# Nanobody substitutions against a halobacterial helix-turn-helix protein

The target was a helix-turn-helix domain-containing protein from Halobacteria, possibly just one domain of it.

Target: MVEIYEQEEASIDETDIQFAIDQGRGVKTEFYPTIPEDPKKLAITACALANNGGGQILLGVDRSGNKIGVDDSAIEEKAKEVLNQNLKRRLDRKYVSSTVEIGDSNIVLLMIDRYKKYPLTADGRFYIRHQDEDHLLNPHEVWELMNTSIGAMDSGEE

Starting nanobody (numbered sequentially along the chain): EVQLVESGGGLVQAGGSLRLSCAASGSISEDSRVGWYRQAPGKQRVVVASIFGPGMIMYSNSVKGRFTISRDNAKNTVYLQMNSLKPEDTAVYYCWLINEDLFKYWGQGTQVTVSS

Predicted structure:
């Protein structure tokens, strides 16, 4: 029989980048020209996506979806550092990152998983993706989000 | 360790339908990322559809409205319902999965041929 295990890590290419761009900015997808001047914004977006089912972030794509690239080959590592520092890594949250060369430029794709047990926070606050914005939750919304998470755990889902 | 086996391909006339299945040998969590690619002869592989956890489903523009990706976690199976098939949908279709430990698995592919 033919072996069906081919790779142990995610393999992302230009086709995957174009697929993500074609989705447009919205509930599942955000674009950044590069790491924001305030790096916490990147973590806020990742948090918001994770709290609303997961999603993806592109670095090197402008808000209109044009591929402008990033010049620094270390941008993926810088993005991972930002996420690790501003999201609680001890929570059972994971993401997949990949850098794809397109022409002379690089585009970084961050695939953000849905939270597993508990909603995530960025800098102590809860965010959820709403349309194309990262919405900061007020106390009532936090209460509702946590009750949904607790209810799922009580049902023996996991 | 997850093994993926695609099935359900075949020859169909334009306008017809096929349902592809991708059976996983191990448990698939609802947080696993799954997707389908296709590769036509002499062309690069292209993404068709993907699921990122519950409720995050994405399609390429070429299949949106015609194809539906779904998963049945109880059966450890991913499906691709393909309706209104066109000759340009002719390709080998591959499923893939990224599990919660970030390992990526690929199937062997199943041939879909759409005749005019």
């Amino acid at each position: 029989m033919v072996e069906i295990y081919e790779q142990e890590e995610a393999s992302i290419d230009e086709t995957d980048i174009q697929f993500a761009i074609d989705q447009g900015r919205g509930v599942k997808t955000e674009f950044y020209p590069t790491i924001p001047e305030d790096p916490k914004k990147l973590a806020i977006t990742a948090c918001a996506l994770a709290n609303n089912g997961g999603g993806q972030i592109l670095l090197g794509v402008d808000r209109s979806g044009n591929k402008i690239g990033v010049d620094d080959s270390a941008i993926e590592e810088k993005a991972k550092e930002v996420l690790n520092q501003n999201l609680k890594r001890r929570l059972d949250r994971k993401y997949v990152s990949s850098t794809v060369e397109i022409g002379d430029s690089n585009i970084v794709l961050l695939m953000i998983d849905r939270y597993k047990k508990y909603p995530l926070t960025a800098d102590g606050r809860f965010y959820i993706r709403h349309q194309d914005e990262d919405h900061l939750l007020n106390p009532h919304e936090v209460w509702e989000l946590m009750n949904t998470s607790i209810g799922a755990m009580d049902s023996g889902e996991e | 360790e997850v093994q993926l086996v695609e099935s359900g391909g075949g020859l169909v006339q334009a306008g017809g339908s096929l349902r592809l299945s991708c059976a996983a040998s191990g448990s698939i969590s609802e947080d696993s990322r799954v997707g389908w690619y296709r590769q036509a002869p002499g062309k690069q592989r292209v993404v068709v559809a993907s699921i990122f956890g519950p409720g995050m489903i994405m399609y390429s523009n070429s299949v949106k409205g015609r194809f539906t990706i779904s998963r049945d976690n109880a059966k450890n199976t991913v499906y691709l319902q393909m309706n209104s098939l066109k000759p340009e949908d002719t390709a080998v279709y591959y499923c893939w999965l990224i599990n919660e430990d970030l390992f990526k698995y690929w199937g062997q592919g199943t041939q879909v041929t759409v005749s005019s």

All structures and effects here were predicted, and none came from a binding measurement.

## CDR1 and CDR2

The first trial, R33->S in the binder's CDR1, was predicted to be detrimental. It removed a long, positive side chain, but neither version had a reliable pose, so no contact could explain the result.

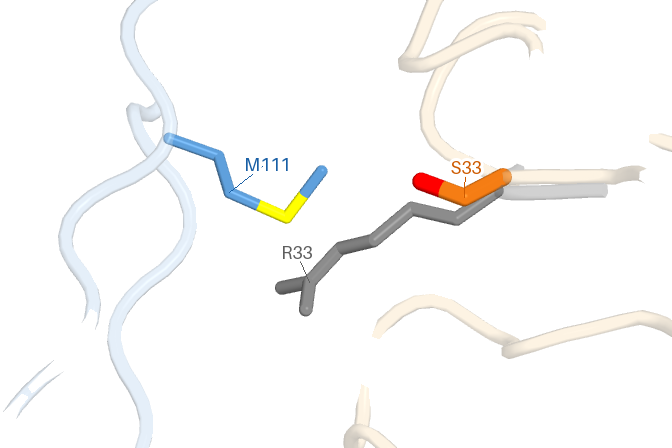
R33->S near target M111, with the old binder laid onto the new pose; close-ups show old side chains in gray, new ones in orange and target residues in blue. Each close-up shows one of several predicted models, with close polar atoms joined by dashes; the description keeps to bonds found in a majority of the models.

Scoring placed D31->N in CDR1 with Y59->R in CDR2 below the working design, still the starting sequence. Both made the binder more positive, but the docking stayed uncertain and their effects could not be separated.

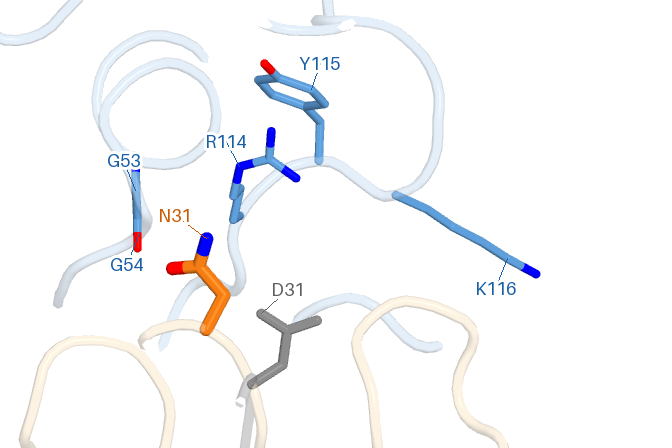
D31->N with target G53, G54, R114, Y115 and K116.

M58->F in CDR2 probably gave a worse binder, according to the prediction. An aromatic ring replaced a flexible chain, again without a dependable pose to interpret.

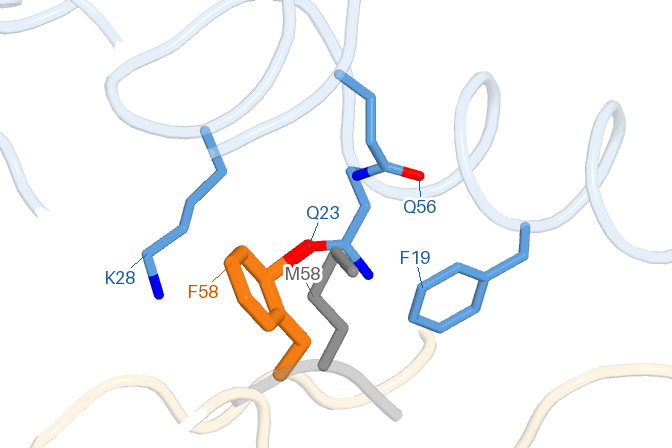
M58->F with target F19, Q23, K28 and Q56.

## CDR3 and the target's N-terminal region

K104->R was computed to be beneficial and became the working design. A credible pose now appeared, in which R104 formed a salt bridge with target D16, packed against target A10 and hydrogen-bonded to it backbone to backbone. Both side chains are positive, so the advantage plausibly came from arginine's broad guanidinium group, which pairs well with a carboxylate.

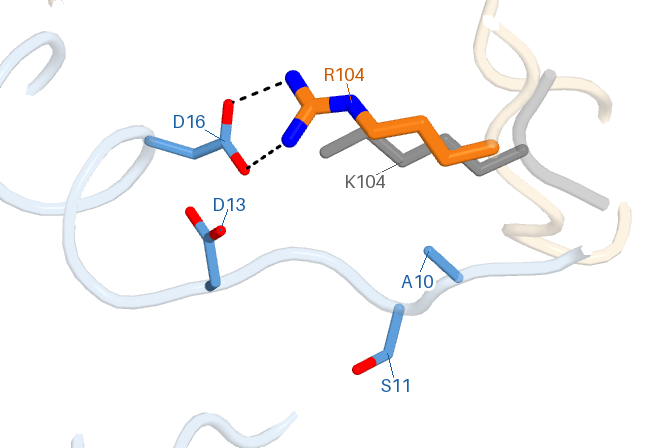
K104->R with target A10, S11, D13 and D16, the old binder laid onto the new pose.

The model put F103->R above the working design, and it was kept. F103 had rested on target E9, whereas R103 only grazed target S11. Elsewhere, binder R33 gained packing on target M111 and binder F52 left target I112. A positive residue may suit this acidic stretch better than a ring, although it formed no salt bridge.

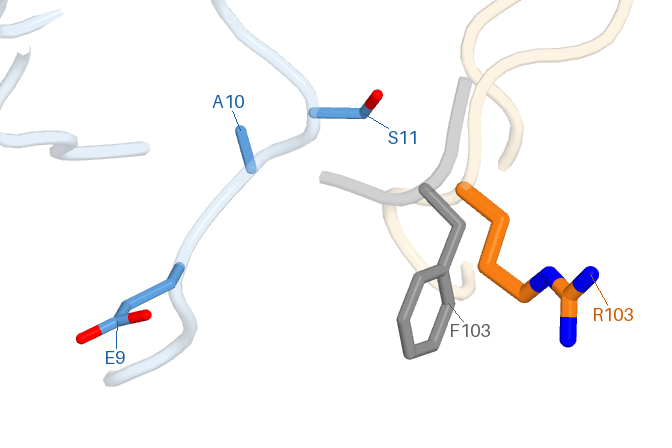
F103->R with target E9, A10 and S11.

## CDR2, the surface around target F19, and nearby CDR1

G55->D with M56->N was predicted to give a better binder, and both were carried forward. Binder G55 had made no lasting contact, while D55 brushed target K28. M56 had packed on target K28, G54 and G55, and N56 instead hydrogen-bonded to the G54 backbone. Exposed backbone in a glycine-rich turn probably suits a polar partner, though neither substitution was tested alone.

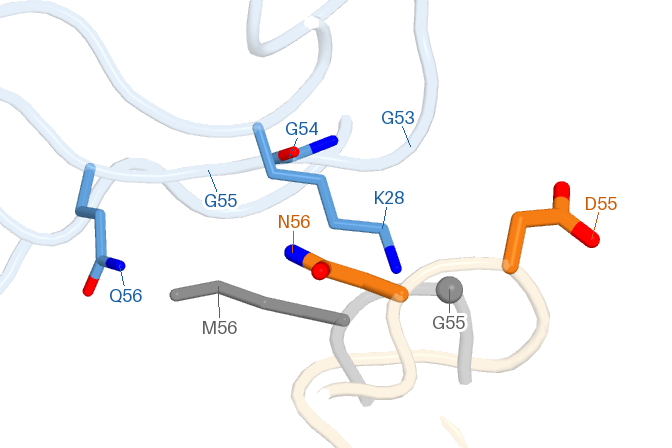
M56->N and G55->D with target K28, G53, G54, G55 and Q56.

M58->Q with I98->V in CDR3 was computed to be strongly detrimental. Q58 kept methionine's packing on target F19 and Q23 and hydrogen-bonded to target Q56, but lost target K28. V98 lost isoleucine's light contact with target I12 and M111. The pose shifted, breaking binder R33's salt bridge to target D113 and binder I57's backbone hydrogen bond to target K28. New contacts elsewhere apparently did not compensate, and either substitution could have been responsible.

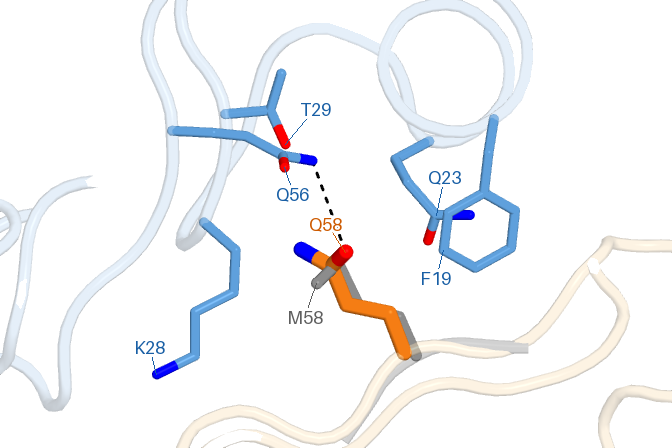
M58->Q with target F19, Q23, K28, T29 and Q56.

Scoring put E30->H with S50->A below the working design. Neither residue at binder position 30 held a contact, while A50 packed on target F19, which serine had only skimmed. The backbone hydrogen bond to target K28 passed from binder I57 to D55. These small changes did not clearly account for the decline.

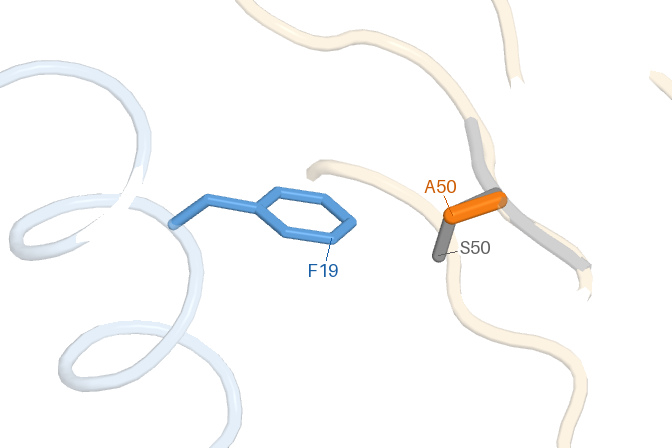
S50->A with target F19.

S32->Y in CDR1 was probably neutral, by the prediction, and was not kept. Neither side chain engaged the target consistently, which may be why the added ring mattered little. Binder F52 gained packing on target I112 and D113, and the K28 hydrogen bond again moved from binder I57 to D55.

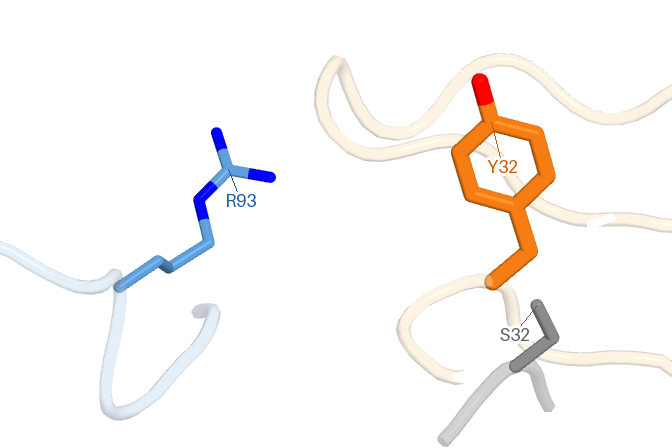
S32->Y with target R93.

S50->W was predicted to be detrimental. Tryptophan reached target D16, F19 and M111, far more surface than serine had, but binder I57 lost its hydrogen bond to target K28. Both alanine and tryptophan added packing here in variants that fared worse, so extra contact at position 50 was no guide to improvement.

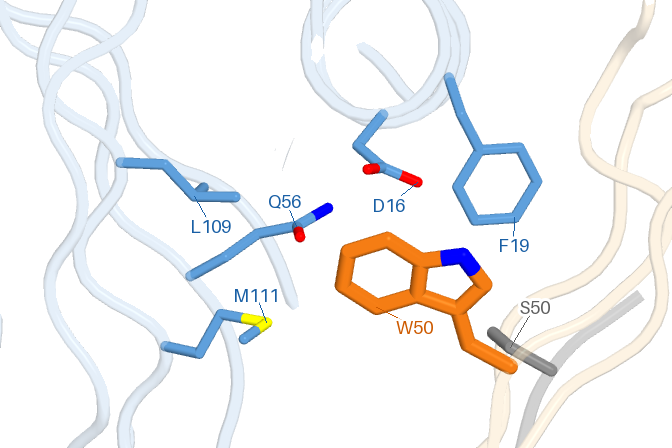
S50->W with target D16, F19, Q56, L109 and M111.

## CDR1 and CDR2 along the target's strands

The model placed R33->N with Y59->Q far below the working design. R33 had packed on target V96 and M111 and formed a salt bridge with D113, despite lying near the like-charged target R93. Y59 had made a backbone hydrogen bond to target Q23. The variant had no trustworthy pose, and the blame could not be divided.

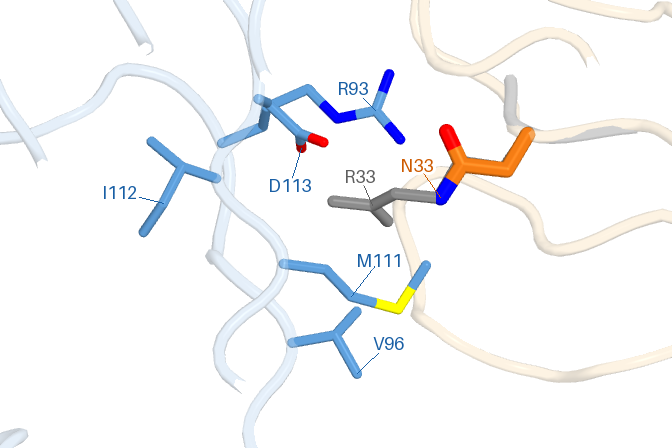
R33->N with target R93, V96, M111, I112 and D113, the variant laid onto the earlier design's pose.

R33->M alone was also predicted to give a much worse binder. Methionine retained target M111 but lost V96 and the D113 salt bridge. Binder D31 ended up near the like-charged target D113, and binder I57 lost its K28 hydrogen bond, although binder F52 gained packing. Since serine, asparagine and methionine all appeared in poorer variants, arginine's combination of reach and charge probably mattered.

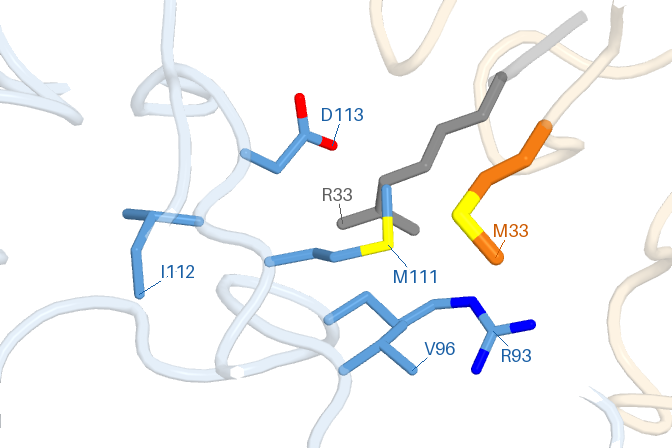
R33->M with target R93, V96, M111, I112 and D113.

D31->L, I57->A and M58->F together were computed to be beneficial, and all three entered the working design. L31 traded a backbone hydrogen bond to target R93 for packing on R93 and V96. A57 gave up the K28 hydrogen bond and barely reached that residue. F58 kept methionine's contacts with target F19, Q23 and K28 and added target G55, Q56 and M111.

The pose shifted, bringing binder F52 onto target V96 and I112. Binder L102 left V96, binder E30 approached the like-charged target D113, and R33 lost its D113 salt bridge, so that bridge was evidently dispensable in this pose. Broader hydrophobic packing may have outweighed the losses, but no single substitution could be credited. M58->F had fared worse in the starting sequence, suggesting that its value depended on context.

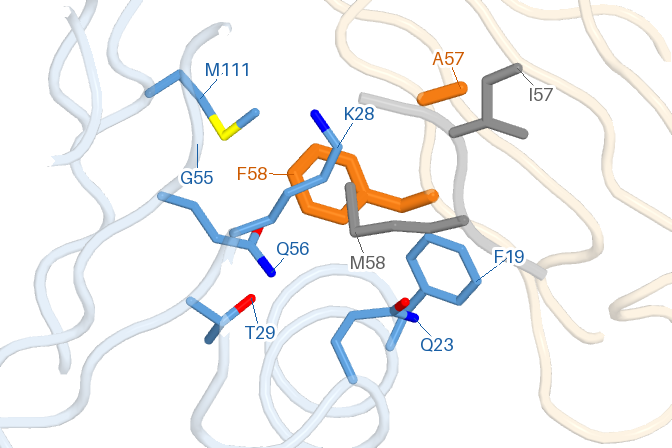
M58->F and I57->A with target F19, Q23, K28, T29, G55, Q56 and M111.

Scoring put L31->W, F58->L and Y59->H far below the working design. W31 lay on target R114 and K116 rather than R93 and V96. L58 lost target G55, Q56 and M111, while H59 preserved the backbone hydrogen bond to target Q23. The pose moved, and binder E30 lost a salt bridge to target K116. The smaller side chain at 58 was one plausible cause among several.

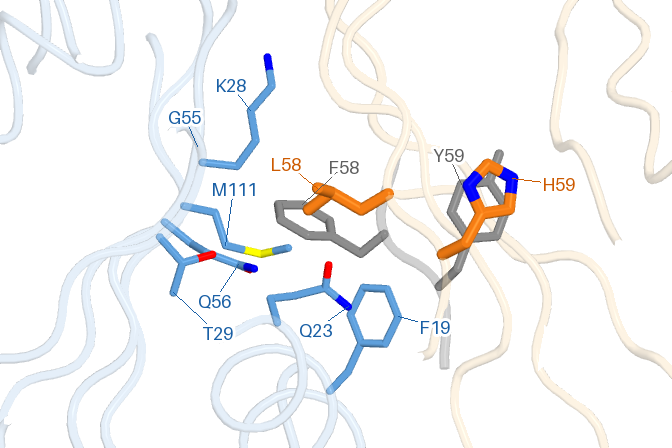
F58->L and Y59->H with target F19, Q23, K28, T29, G55, Q56 and M111.

## CDR3 and the position 58 contact

R104->Q was predicted to give a much worse binder. Arginine had formed a salt bridge with target D16 and a hydrogen bond to the target S11 backbone, whereas glutamine merely packed on target A10. Together with the lysine comparison, this suggested that both charge and guanidinium geometry counted.

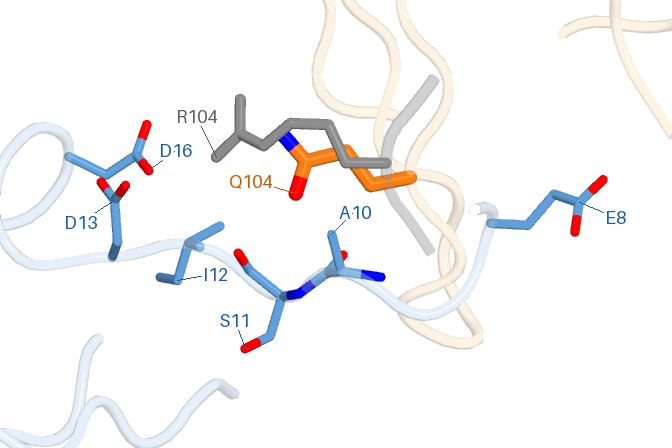
R104->Q with target E8, A10, S11, I12, D13 and D16.

L102->I was computed to be inconsequential and was not adopted. Isoleucine kept leucine's packing on target S98 and added S11, and binder R45 gained a salt bridge with target D13. The site apparently tolerated either branching pattern.

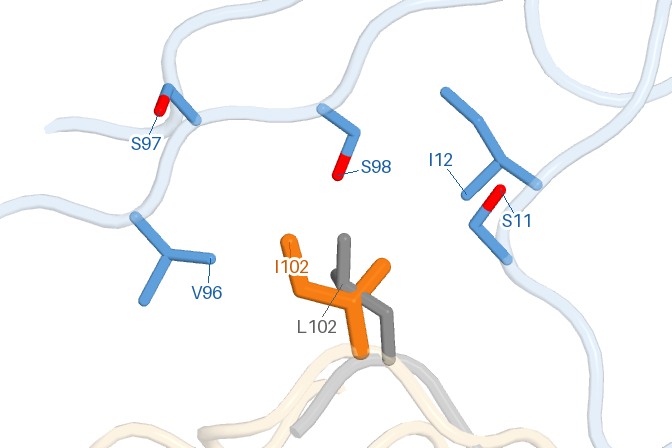
L102->I with target S11, I12, V96, S97 and S98.

The model placed F58->L alone far below the working design. Leucine still touched target F19, Q23 and K28 but again lost G55, Q56 and M111. As the pose shifted, binder L31 left target R93, and binder N56 lost its packing on target G54 and its hydrogen bond to the target G55 backbone. The ring probably both filled this site and held neighboring contacts in place.

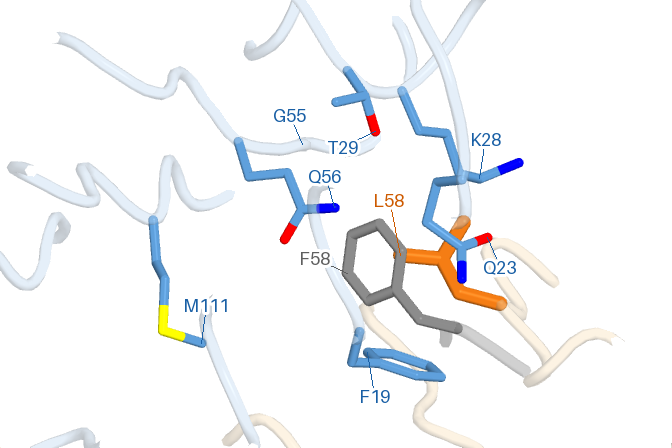
F58->L with target F19, Q23, K28, T29, G55, Q56 and M111.

## What the target wants

The best design carried D31->L, G55->D, M56->N, I57->A, M58->F, F103->R and K104->R. It was predicted to bind far better than the start, with a confidently modelled interface.

Final nanobody: EVQLVESGGGLVQAGGSLRLSCAASGSISELSRVGWYRQAPGKQRVVVASIFGPDNAFYSNSVKGRFTISRDNAKNTVYLQMNSLKPEDTAVYYCWLINEDLRRYWGQGTQVTVSS

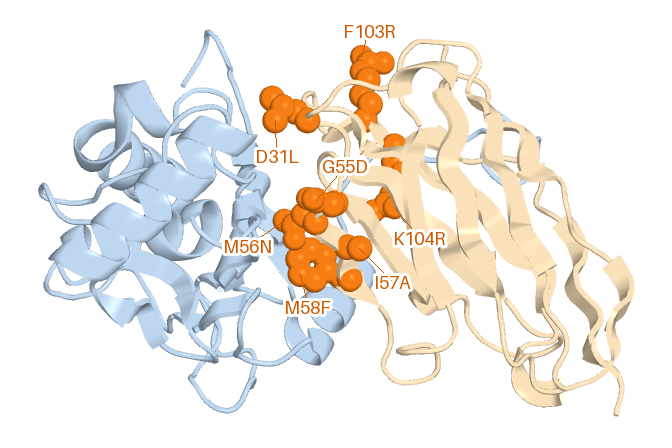
The final complex, with the target in pale blue, the binder in pale orange and side chains that differ from the start as orange spheres.

The predictions most clearly favored three binder residues: arginine at 104 for target D16 and the S11 backbone, phenylalanine at 58 spanning target F19 to M111 once the other substitutions were present, and arginine at 33, which ended up packed on target M111.

Around these, the model favored hydrophobic cover, with binder L31 and F52 over target V96, V47 on target F19, I98 on target I12, and leucine or isoleucine at 102 on target S98. Polar contacts completed the interface: binder N56 bonded to target K28 and the backbone of target G55 and I112, the binder Y59 backbone bonded to target Q23, and binder D55 and E30 paired with target R114 and K116, respectively. Most of these supporting residues were never tested individually. Arginine was also preferred to phenylalanine at 103, despite making little contact.

The predictions argued against removing the charge at 33 or 104, shrinking 58 to leucine, or putting tryptophan at 50. They also showed no benefit from a ring at 32, and more contacts did not reliably mean better predicted binding.